Shaping a minibinder against a monooxygenase

The surface we are looking at belongs to a monooxygenase: two helical stretches and a short loop, where nonpolar side chains sit among polar and charged ones. A 63-residue minibinder covers it.

The target sequence is: MGKTFLYTEIQAAVPFDQFDWHQVNTALKTAPGLIRKTWLSGIGTHTIGGFYEFDSAENALAFAQGPFAEEARRAGAPATTRLFDGDIVKDASIDLNSPYYT

The starting binder is: SPEEERFERAVRRVARKFKAVEGLDPDNPYTRMVIKEWFRVVLGVPMSEEEEEEFVERVKELL

Modelled complex:
């Protein structure tokens, strides 16, 4: 399976504007198959998350089960991940001006 | 051995990717997590904690 989106959310001890994202981003620049990420800050949920685009479901799953799972364990924080097929929704997404199809 | 050579090639390959990142701190826990992900992706084996730690340390030596 090709283009794959990964949604993550993890309970956060601080709001995003107090979270040091720089060291995370530096490491993410080398993550296998990661094309791009939009950070997410939960409204009313006390969570920090991400919407990632990966080049394959295999690479998305490796990230979710590897680095993200390890961070959730390290933080002792409830976390959620979901994977989405990015190819089957292409035409519908382009029609609504999605930036993920160029 | 072929296994040792494959391991060493993987170490060098992953180190090159991380060396290209400006401002990278090898002791950053997120860097360590992504090095481990590369180990799994490149070598494709269930690993012992010992092998995983060896890979991480070998990559860090080249950074």
């Amino acid at each position: 399976m090709g283009k794959t989106f990964l949604y993550t959310e993890i309970q956060a001890a601080v709001p995003f504007d107090q979270f040091d994202w720089h060291q995370v981003n530096t490491a993410l620049k080398t993550a296998p198959g990661l094309i791009r990420k939009t950070w997410l800050s939960g409204i009313g949920t006390h969570t920090i998350g991400g919407f990632y685009e990966f080049d394959s479901a295999e690479n998305a799953l490796a990230f979710a089960q590897g680095p993200f799972a390890e961070e959730a364990r390290r933080a002792g924080a409830p976390a959620t991940t979901r994977l989405f097929d990015g190819d089957i929704v292409k035409d519908a997404s382009i029609d609504l001006n999605s930036p993920y199809y160029t | 051995s072929p296994e040792e050579e494959r391991f060493e090639r993987a170490v060098r390959r992953v180190a090159r990717k991380f060396k290209a990142v400006e401002g990278l701190d090898p002791d950053n826990p997120y860097t360590r997590m992504v090095i481990k992900e590369w180990f799994r992706v490149v070598l494709g084996v269930p690993m012992s904690e010992e092998e995983e730690e060896e890979f991480v340390e070998r990559v860090k030596e080249l950074l």

The binder's second helix makes most of the contacts, reaching from target V24 and E71 across to target P32 and A62, with help from the first helix and the connecting loop. Every structure and outcome here is computed by predicting and comparing complexes, and none is measured.

We begin with K36R, E37Q, V41L and S48P. Binder K36 forms a salt bridge with target E70, E37 meets target P32, A62, F63 and P67, V41 touches target P32, and S48 has no steady partner. This combination tends to worsen predicted binding greatly. The variant cannot be placed reliably, so contacts cannot tell us why.

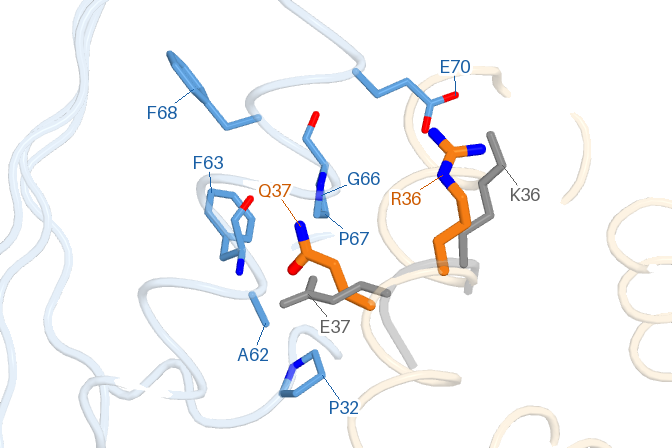
E37Q and K36R are overlaid on the earlier pose near target P32, F63 and E70, with old side chains gray, new ones orange and target residues blue. Here and below, any dashes link polar atoms that lie close in one sampled model; the text goes by what most predictions agree on, which may be fewer bonds.

Next comes P29N, at a proline that grazes target Q23. Introduced alone, it is a large setback for predicted binding, and the pose becomes uncertain. Perhaps proline's rigid ring sets up the start of the second helix.

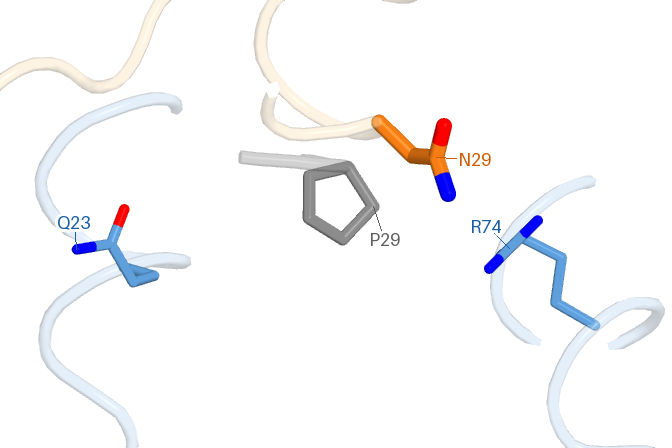
P29N is shown near target Q23 and R74.

Now we assess N28Y and V34I. Binder N28 touches target Q23 and hydrogen-bonds to its backbone, while V34 rests on target A27 and A31. The variant is predicted to bind more strongly and becomes the current lead. The tyrosine gives up the hydrogen bond but covers target Q23, V24 and A27, and the isoleucine adds target T30 and P67. Broader packing probably helps, though we cannot divide the credit.

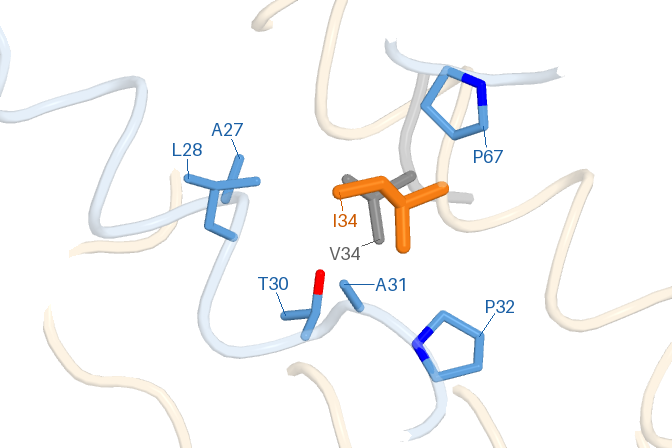
V34I is shown among target A27, T30, A31 and P67.

Consider P2T, F18L, Y30P and M33S. Binder P2 has no steady contact, F18 touches target T30, Y30 nestles among target V24, A27, L28, F63, P67 and E71, and M33 spans target P67, E70, E71 and R74. The set tends to worsen modelled binding. Leucine keeps target T30 and serine hydrogen-bonds to target E70, but proline only brushes the pocket, a plausible source of the loss.

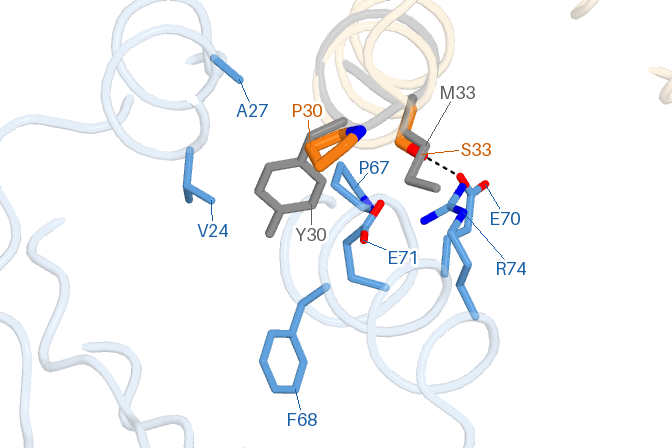
Y30P and M33S are shown facing target A27, P67, E70 and E71.

F18Q and Y28F alter the residue on target T30 and the one covering target Q23, V24 and A27. Together they are a major predicted setback. With no dependable pose, we cannot say which change matters.

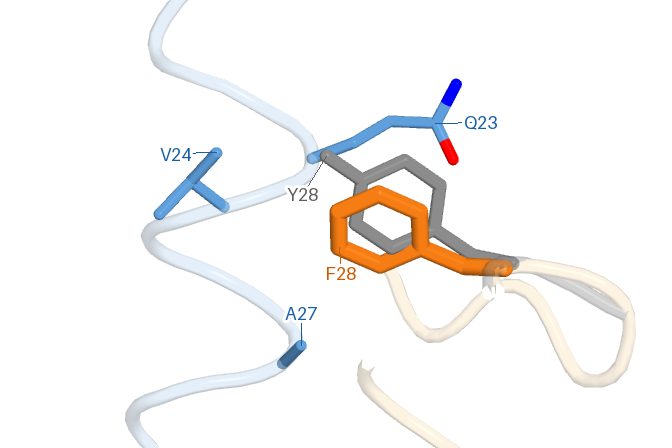
Y28F is overlaid on the earlier pose beside target Q23, V24 and A27.

Y28I and E37A replace that same tyrosine and the glutamate lying against target P32, A62 and P67. This variant is expected to bind far less strongly than the current lead. Alanine keeps those neighbors, but isoleucine reaches only target Q23, and several contacts elsewhere disappear, suggesting a looser fit.

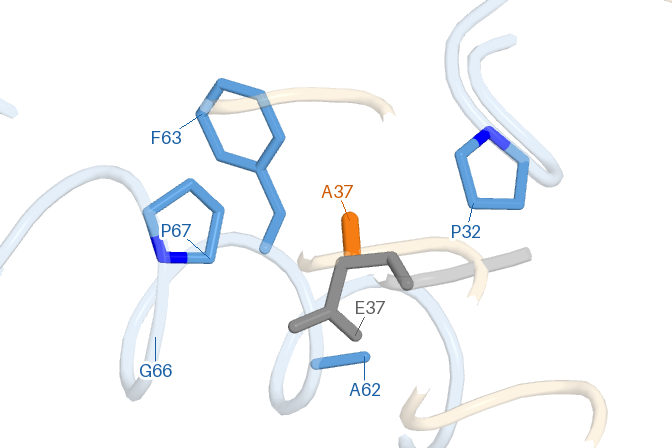
E37A is shown with target P32, A62, F63 and P67.

Take E37A alone, at the same glutamate. It tends to worsen predicted binding, though less than the pair does. Here alanine loses target A62, so reach seems useful, and the comparison suggests that Y28I carries its own cost.

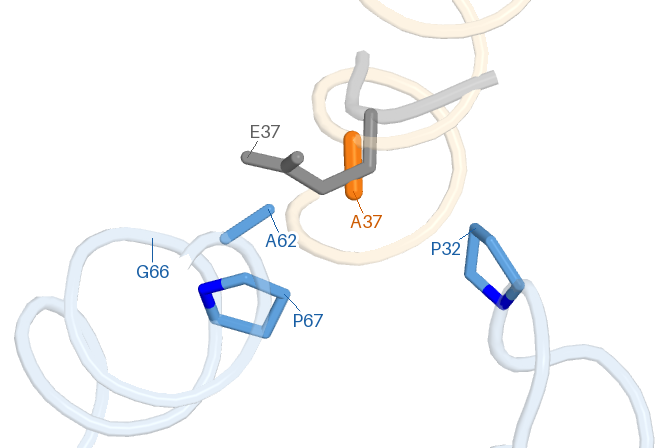
E37A is shown near target P32, A62 and P67.

Y30L changes the tyrosine in the pocket around target V24, A27 and L28. Introduced into the binder, it is a predicted improvement, and we carry it forward. Leucine loses target F63 but keeps the other partners, and its backbone hydrogen-bonds to target E71. A smaller nonpolar side chain may let the helix settle more comfortably.

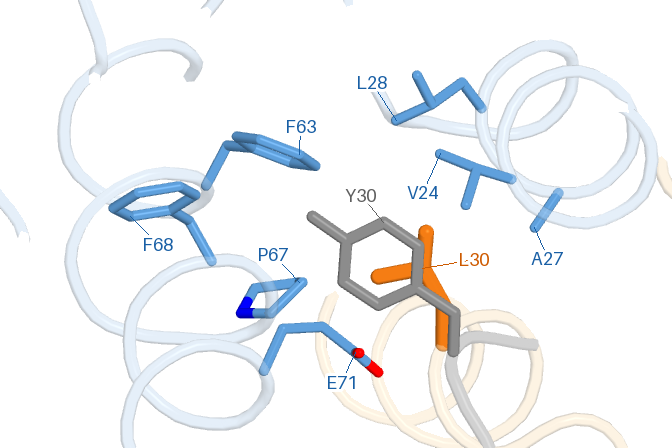
Y30L is shown among target V24, A27, L28, F63 and E71.

We turn to L24I and E37Q. Binder L24 touches target T26 and T30, while E37 supplements its packing with a hydrogen bond to the backbone of target F63. The variant is predicted to bind about as strongly as the current lead, which stays. Isoleucine keeps only target T26, and glutamine preserves the packing without the bond. Length may matter more than charge at binder position 37.

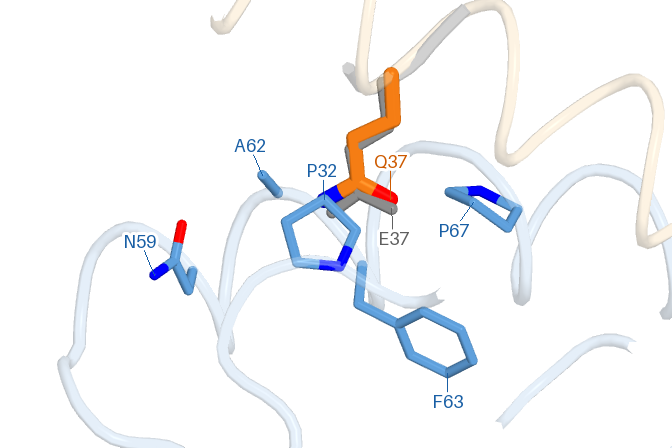
E37Q is shown beside target P32, A62, F63 and P67.

Consider F18V, E22R, Y28F and P29I. In order, the old residues touch target T30, skim target T26, cover target Q23, V24 and A27, and lean on target R74. The combination tends to weaken computed binding sharply. Valine scarcely reaches target T30, while the others keep their partners and isoleucine adds target E70. Lost bulk at binder position 18 or lost rigidity at 29 could be responsible.

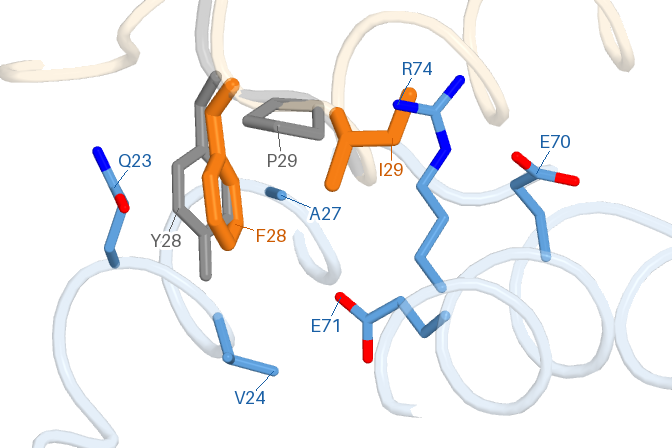
Y28F and P29I are shown with target Q23, V24, E70 and R74.

The next round combines V11I, L24I, M33S and V41K. Binder V11 has no steady partner, L24 touches target T26 and T30, M33 lies on target P67 and E70, and V41 meets target P32. The set is an improvement for predicted binding, and all four enter the current lead. Serine keeps target P67 and hydrogen-bonds to target E70, while lysine keeps target P32 and hydrogen-bonds to target N59. Binder I11 still makes no steady contact, I24 loses target T30, and E37 loses its bond to target F63. The new polar pairings plausibly outweigh those losses, although neither is tested alone.

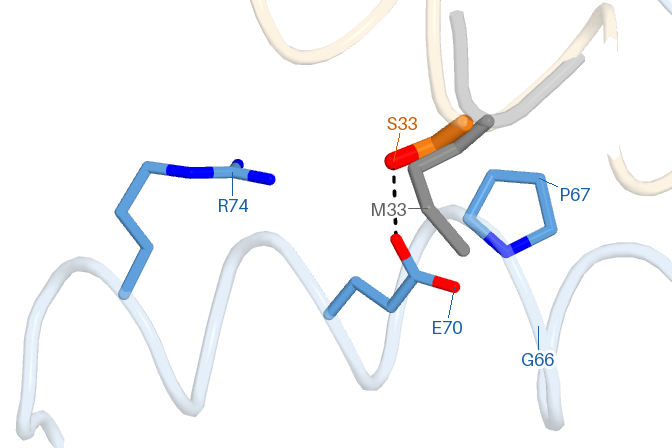
M33S is shown near target P67 and E70.

Now we assess F18Y and L30K, changing the ring on target T30 and the leucine among target V24, A27, L28, P67 and E71. Modelled binding is far weaker than for the current lead, and no trustworthy pose emerges. A charge in that largely nonpolar pocket is one suspect.

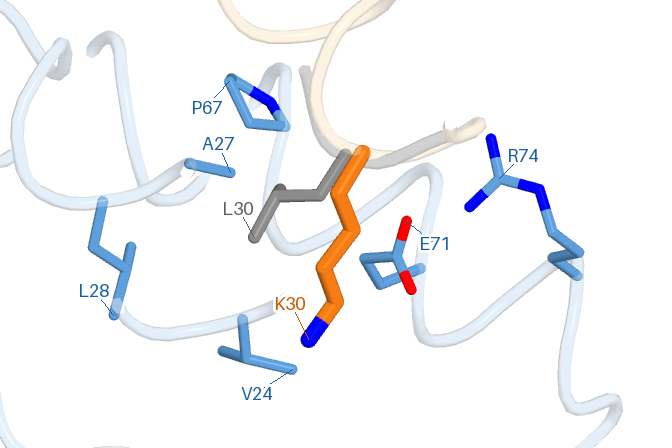
L30K is overlaid on the earlier pose near target V24, L28, E71 and R74.

Take L30K by itself, replacing the same pocket leucine. It tends to worsen predicted binding severely, again leaving the pose unresolved. Lysine alone is enough, probably because burying its charge is costly even with target E71 nearby.

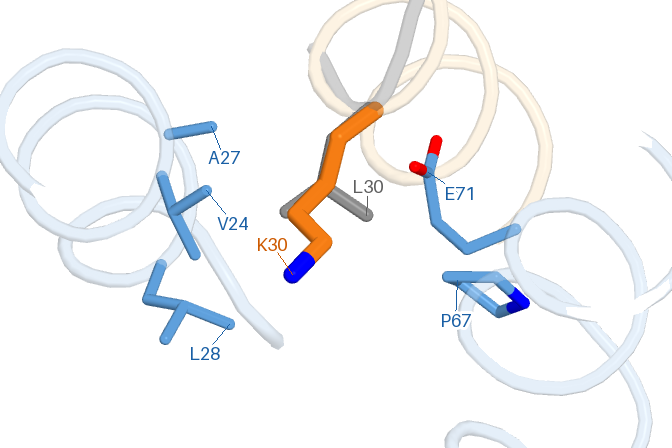
L30K is overlaid on the earlier pose among target V24, A27, L28 and P67.

Next are R9E, L30Y, E37N and K41V. Binder R9 has no steady contact, L30 fills the pocket, E37 meets target P32, A62 and P67, and K41 engages target P32 and N59. Together they are a large predicted setback. Tyrosine regains target F63, but the hydrogen bonds to target E71 and N59 vanish, and the shorter asparagine misses target P32. These losses may add up.

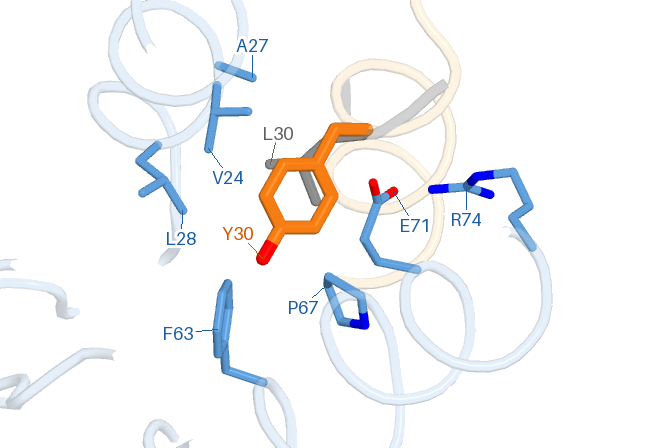
L30Y is shown with target V24, L28, F63 and E71.

F18Q and L30K again replace the ring on target T30 and the pocket leucine. The variant is expected to bind far less strongly and has no reliable placement. Since L30K does that alone, we learn little about the glutamine.

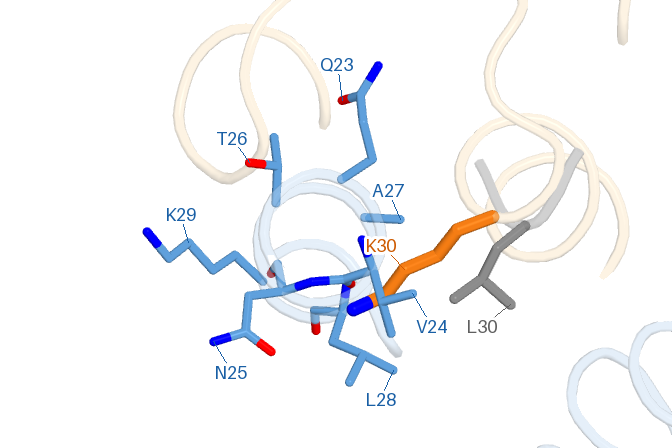
L30K is overlaid on the earlier pose beside target V24, A27 and L28.

Consider F18T, P29D, W38Y and K41V. Binder F18 touches target T30, and P29 touches target R74. Binder W38 and K41 both rest on target P32, hydrogen-bonding respectively to the target's T30 backbone and N59. These mutations tend to worsen predicted binding greatly. Aspartate gains a salt bridge to target R74, but both hydrogen bonds go, tyrosine keeps only target P32, and threonine and valine make just glancing contact. One new charge pair apparently cannot compensate.

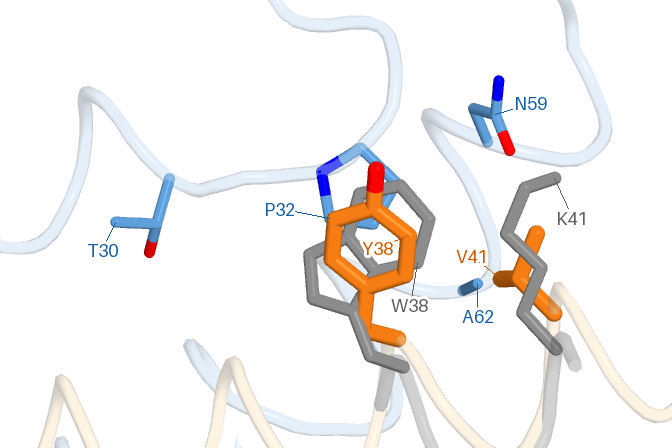
W38Y and K41V are shown near target T30, P32, N59 and A62.

The best design overall carries V11I, L24I, N28Y, Y30L, M33S, V34I and V41K. Its interface is confidently modelled, and it is predicted to bind far better than the start.

Its sequence is: SPEEERFERAIRRVARKFKAVEGIDPDYPLTRSIIKEWFRKVLGVPMSEEEEEEFVERVKELL

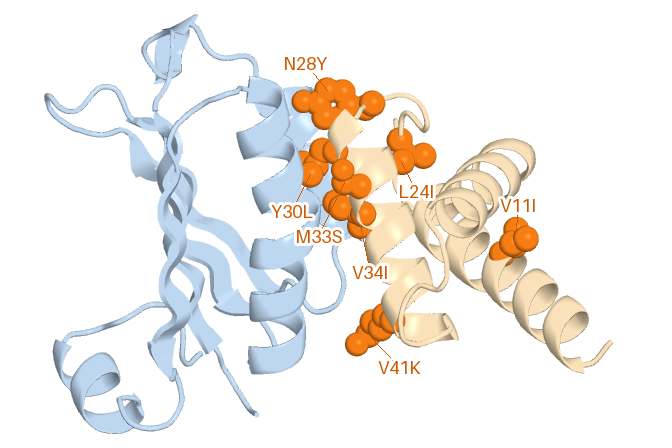
The whole final complex is shown with the target pale blue, the binder pale orange and side chains that differ from the start as orange spheres.

So what does this target want? The predictions favor a nonpolar center, with binder L30 in the pocket by target V24, A27 and L28, binder I34 beside it, and binder Y28 over target Q23 and V24. Around that center they favor hydrogen bonds from binder S33, W38 and K41 to the target's E70, T30 backbone and N59, respectively, plus a side chain as long as glutamate or glutamine at binder position 37. Of these positions, only 30 and 37 are tested singly.

The predictions also favor keeping binder P29 and F18, although the phenylalanine is only ever replaced alongside other mutations. Most directly, they argue against asparagine at binder position 29, trimming position 37 to alanine, and putting lysine's charge into the pocket at position 30.